# Fitting a minibinder to 8-oxo-dGTP diphosphatase

The target was 8-oxo-dGTP diphosphatase from a Lachnospiraceae bacterium. Its site combined exposed loops, bearing both hydrophobic and charged side chains, with a neighbouring surface of strands.

Target sequence: MRRTSLCYIIKEDKVLLLYRNKKENDANESKWIGVGGKLEEGETPEECMKREVFEETGLTVTEYHFHGVIRFVSEMWDDEEMNLYSVTGYSGEINPSCDEGHLEWIDTCRVFDLPMWEGDKYFLKPLLEGKPEINMVLRYEGIGKDEHLAEVTDE

Starting binder, 83 residues: MSEFERLLEGVDGDTAAEIRALYEEAQANAGDKEVMRAYLVRIVYILEPLRKGDPAAARLHHFMLRMVFEVSGEPYNDRPRFQ

The binder's third and fourth helices lay against two target loops, one carrying E75, M76 and W77, the other I143, G144 and K145. Its tail reached toward target L6, R20 and W117. All structures and binding effects described here were computed, not measured. Each trial modified the best design so far, called the parent sequence.

## 1. R37Y and L65P

With R37Y and L65P, predicted affinity fell sharply. Binder R37 had formed a salt bridge with target D146, while L65 rested against target M76, W77 and I143. The variant could not be placed reliably. Proline may have disrupted the fourth helix, but this trial did not separate the changes.

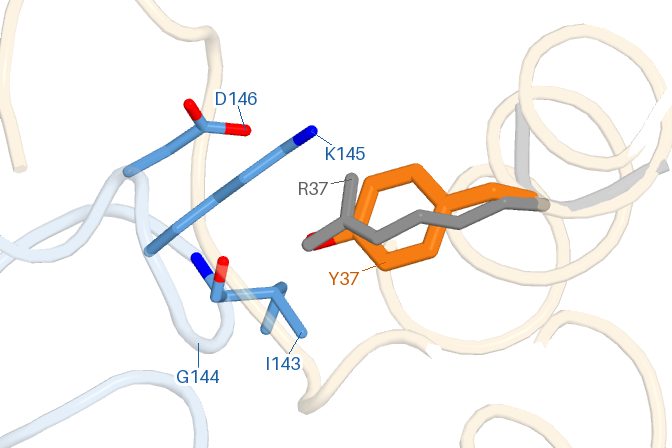
R37Y overlaid on the parent's pose, with the old side chain gray, the new one orange and target I143, G144, K145 and D146 blue. Here and below, any dashes link polar atoms that lie close in one sampled model; some don't hold up in repeat predictions, and the text doesn't count them.

## 2. R37M and Y45R

R37M with Y45R was predicted to reduce affinity. Binder M37 kept none of arginine's steady contacts. Binder Y45 had hydrogen-bonded to target E75 and leaned on E75 and I143, whereas R45 offered only a salt bridge to E75. That pairing perhaps could not repay the losses.

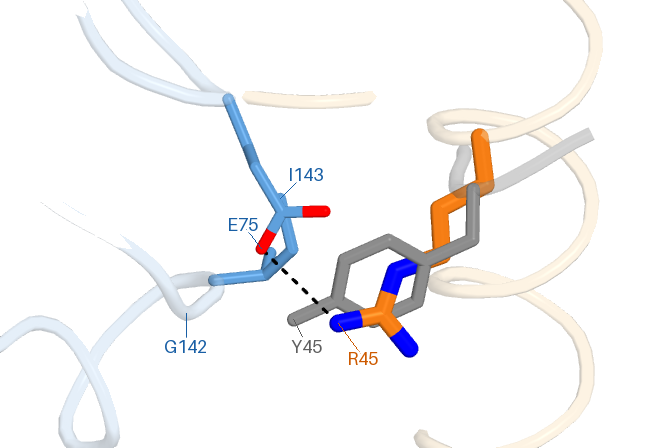
Y45R beside target E75, G142 and I143.

## 3. F69V and F82Y

F69V and F82Y together greatly hindered modelled binding. Binder F69 had touched target M76 and G144, and F82 had touched target L6. No dependable pose emerged, so valine's shorter reach and tyrosine's added hydroxyl were only possible explanations.

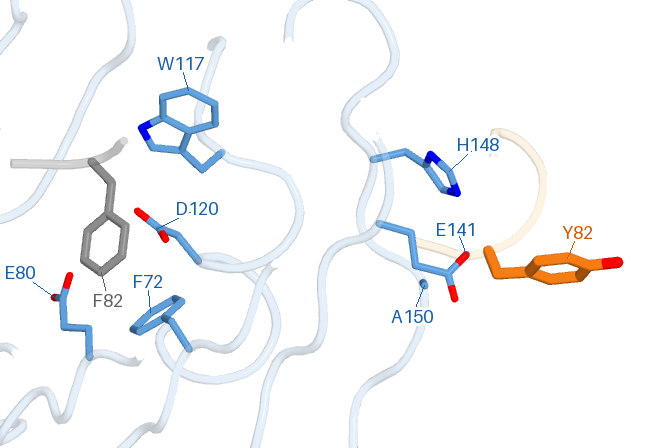
F82Y overlaid on the parent's pose, near target F72, W117 and D120.

## 4. R37M and L65Y

After R37M and L65Y, computed affinity was far worse, and the binder's placement was uncertain. Besides removing arginine's charge, the pair put a large ring where leucine had met target M76, W77 and I143, possibly crowding them.

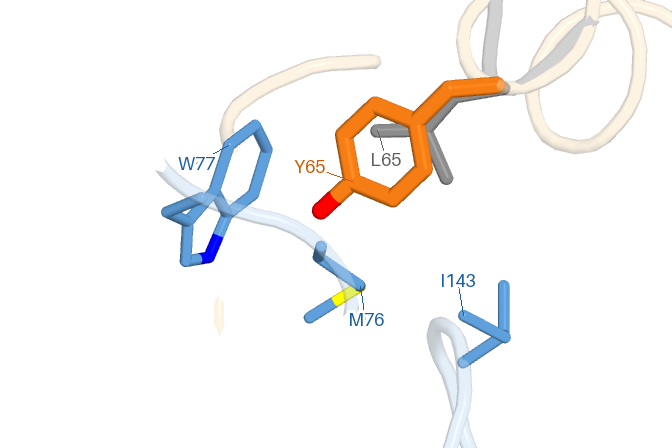
L65Y overlaid on the parent's pose, near target M76, W77 and I143.

## 5. R37Y

R37Y alone was predicted to weaken affinity severely. Binder R37 had paired with target D146 and hydrogen-bonded to the I143 backbone, despite the nearby positive K145. The variant had no reliable pose, suggesting that this particular parent depended on those links.

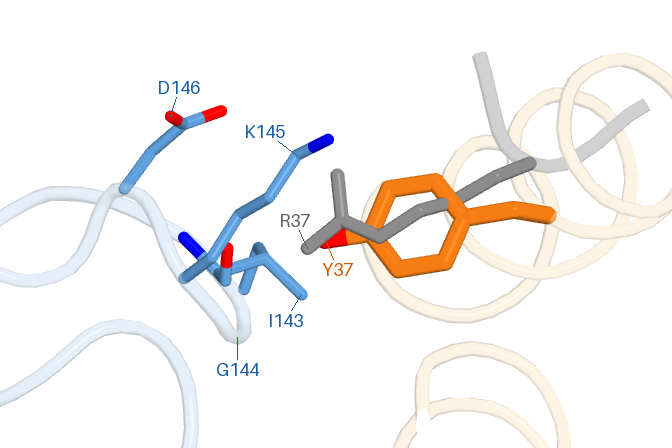
R37Y beside target I143, K145 and D146.

## 6. N77F

For this binder, N77F greatly hindered predicted binding. Binder N77 had only grazed target K22 and W77, and the variant could not be positioned with confidence, so contacts explained little. A bulky hydrophobic group may have suited this loop poorly.

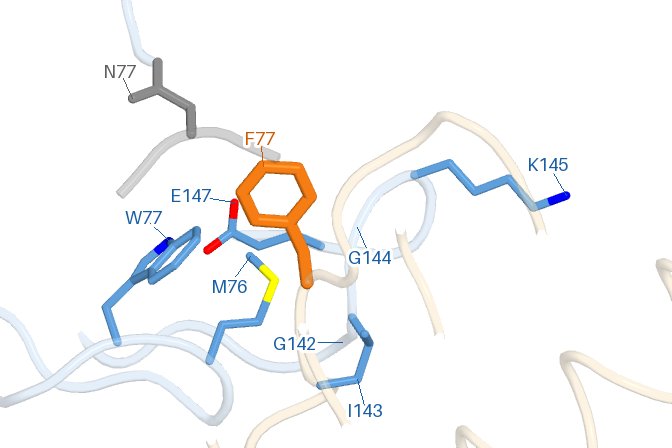
N77F overlaid on the parent's pose, near target M76, W77 and I143.

## 7. Y76M and R81V

With Y76M and R81V, predicted affinity worsened. Binder M76 preserved contact with target W77, but position 81 moved from target W117 to I33, and binder R79 met target F72. The rearranged tail may have fitted less well.

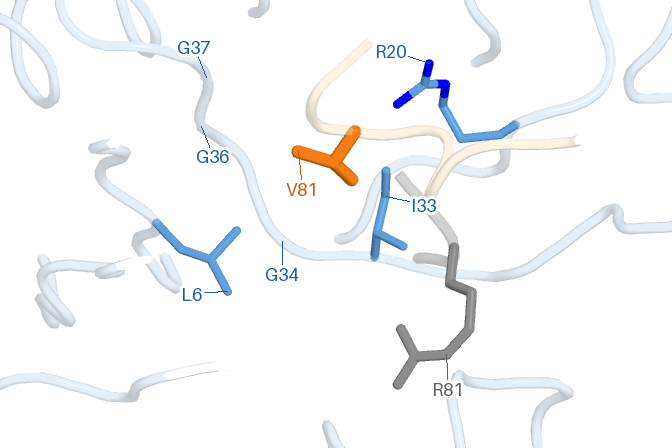
R81V near target L6, R20 and I33, with the old binder overlaid on the new pose.

## 8. E48A and R81F

E48A with R81F was predicted to be roughly neutral. Binder A48 still touched target E75, F81 exchanged target W117 for F72, and binder Y45 lost its hydrogen bond to E75. Gains and losses may have cancelled, and the parent sequence stayed.

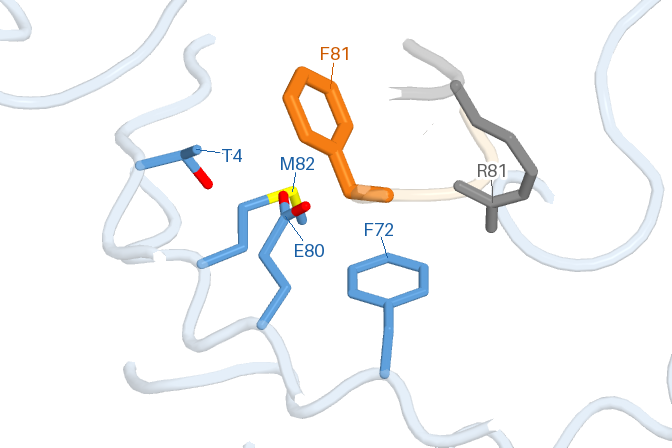
R81F near target T4, F72 and M82, with the old binder overlaid on the new pose.

## 9. P80I

P80I hindered modelled binding. Binder P80 had made no lasting target contact, and the variant's pose was uncertain. Proline restricts the backbone, so it may have helped by shaping the tail.

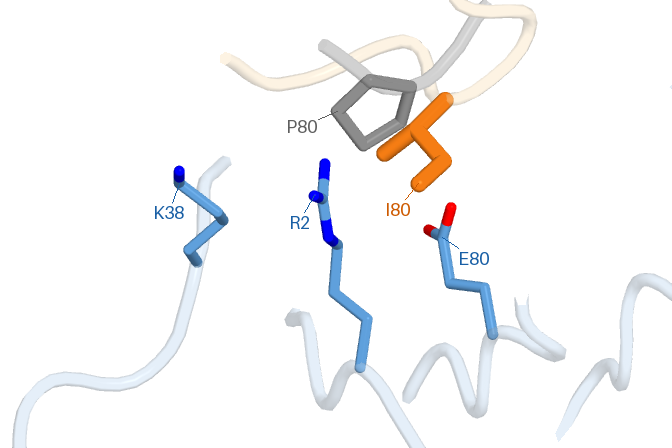
P80I beside target R2, K38 and E80.

## 10. Q83R

After Q83R, computed affinity dropped steeply. Binder Q83 had hydrogen-bonded through its backbone to target R20. A positive side chain might have been repelled there, though no trustworthy pose was available to show it.

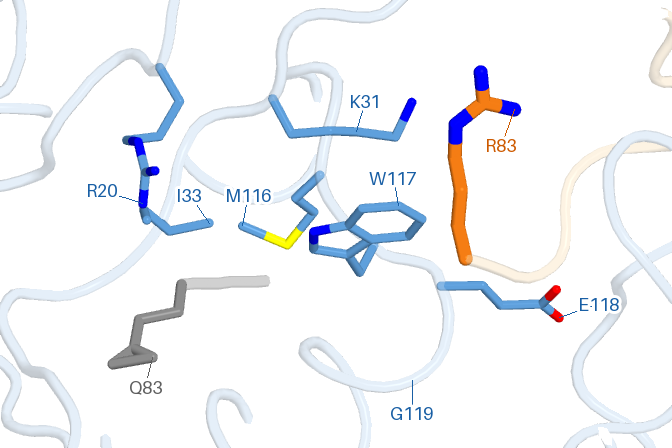
Q83R overlaid on the parent's pose, near target R20, K31 and W117.

## 11. P80E and F82V

P80E with F82V was predicted to reduce affinity. The pair removed the tail's proline and the ring that had touched target L6. Lost rigidity or lost hydrophobic contact could have been responsible, but the binder's position was unresolved.

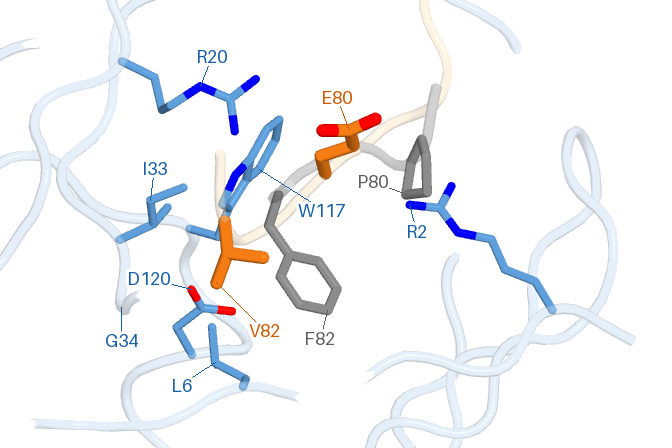
P80E and F82V overlaid on the parent's pose, near target R2, L6 and W117.

## 12. N77D

N77D helped predicted binding and entered the parent sequence. Like asparagine, binder D77 only brushed target W77, so its own contacts did not explain the gain. Binder F69 newly met that tryptophan, suggesting an indirect effect.

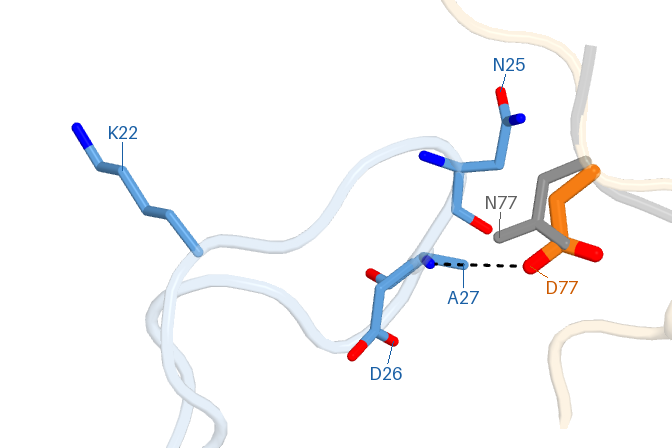
N77D beside target K22, N25 and D26.

## 13. E48V and L65I

With E48V and L65I, predicted affinity improved, and both were carried forward. Binder V48 kept contact with target E75 without setting one acid against another. In this parent, binder L65 touched only target M76, while I65 also reached I143.

Binder V68 met target I143 too, and R79 hydrogen-bonded to the target D78 backbone. Binder R51 traded its salt bridge with D78 for contact with E75. Reduced repulsion or a closer hydrophobic fit could have contributed.

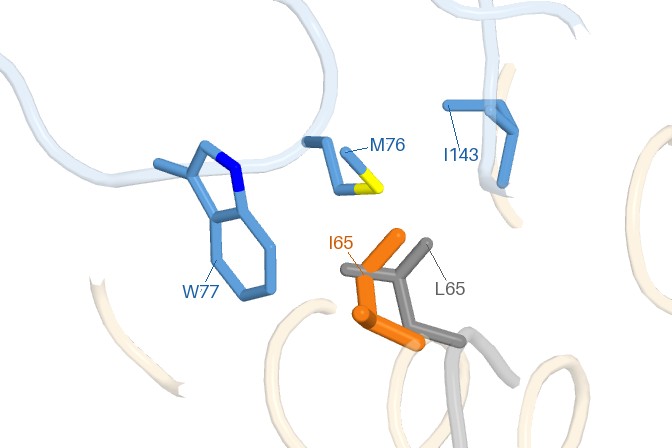
L65I beside target M76, W77 and I143.

## 14. R37Y and R79N

R37Y with R79N was predicted to enhance affinity, and both joined the parent sequence. Binder R79 had formed a salt bridge with target E80 but sat near the positive R2. Neutral N79 hydrogen-bonded to E80 and touched target K38, plausibly relieving repulsion.

Binder Y37 merely skimmed target I143 and G144. Its poor showing alone pointed toward R79N as the helpful change, although the parent had also changed since then.

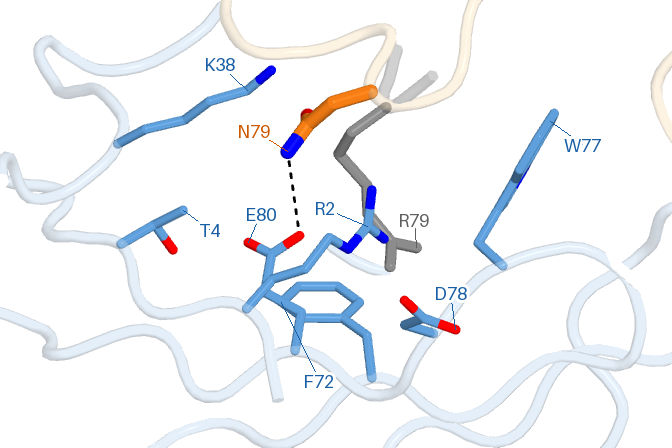
R79N beside target R2, K38 and E80.

## 15. V48M and R81M

V48M and R81M greatly hindered modelled binding, leaving no credible pose. By now, binder R81 lay against target F72 and W117, paired with D120 and made a backbone hydrogen bond to R20. Methionine could not supply that salt bridge, though the longer binder M48 beside target E75 may also have hurt.

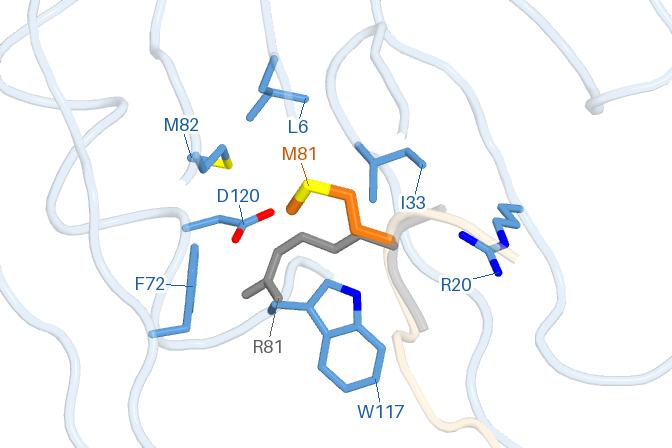
R81M beside target R20, F72, W117 and D120.

## 16. F69H and D77I

After F69H and D77I, computed affinity declined. Binder H69 retained target W77 but lost M76, I77 remained marginal, and binder N79 lost contact with target K38. The smaller, more polar histidine may have covered the hydrophobic patch less well.

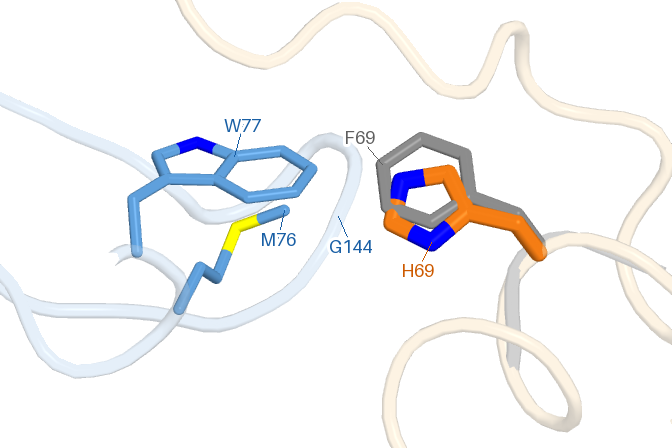
F69H beside target M76, W77 and G144.

## 17. D77N and Q83N

D77N with Q83N was predicted to enhance affinity, and both were kept. The restored binder N77 hardly engaged the target. Binder Q83 had only grazed target R20 in this parent, whereas N83 made a backbone hydrogen bond to R20 and also hydrogen-bonded to target K38. Those bonds offered a plausible explanation, although neither change was tested alone here.

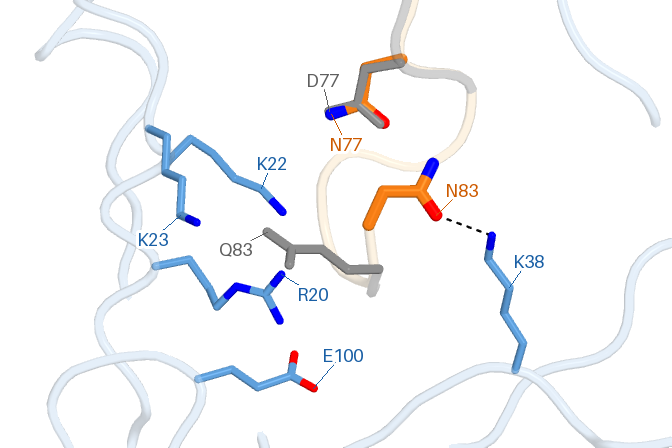
D77N and Q83N beside target R20, K22 and K38.

## What this target wants

The best design came from trial 17 and differed from the start by R37Y, E48V, L65I, R79N and Q83N. It was predicted to bind far better, with a confidently modelled interface.

Final sequence: MSEFERLLEGVDGDTAAEIRALYEEAQANAGDKEVMYAYLVRIVYILVPLRKGDPAAARLHHFMIRMVFEVSGEPYNDNPRFN

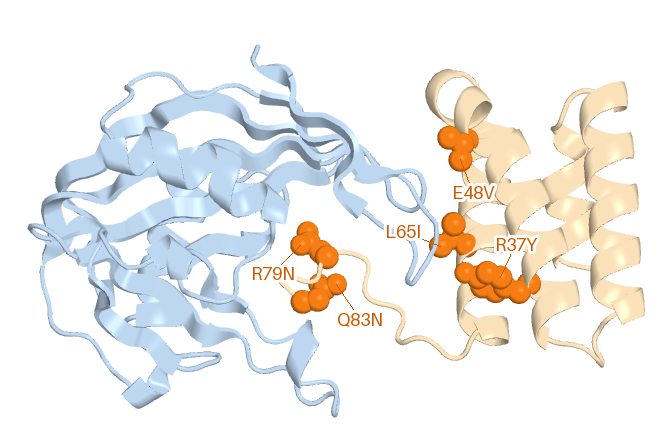
The final complex, with the target pale blue, the binder pale orange and side chains differing from the start as orange spheres.

The predictions favored a hydrophobic helical face: binder V41 and V44 against target I143, and I65 and F69 over target M76 and W77. Around target E75, they favored an uncharged V48 and hydrogen bonds from binder Y45 and H61. Binder R51 held the same loop's backbone, while K52 paired with target D79.

In the binder's tail, they favored a small polar residue at 77, proline at 80, arginine at 81 facing target D120, and phenylalanine at 82 against the strands around target L6. Neutral asparagines at 79 and 83 suited the neighbourhood of target R2, R20 and K38.

They disfavored phenylalanine at binder position 77, isoleucine at 80 and arginine at 83. Less certainly, since these changes came in pairs, they argued against proline or tyrosine at 65 and against shrinking the rings at 69 and 82. Tyrosine at 37 was tolerated only alongside other changes, so its value depended on the surrounding sequence.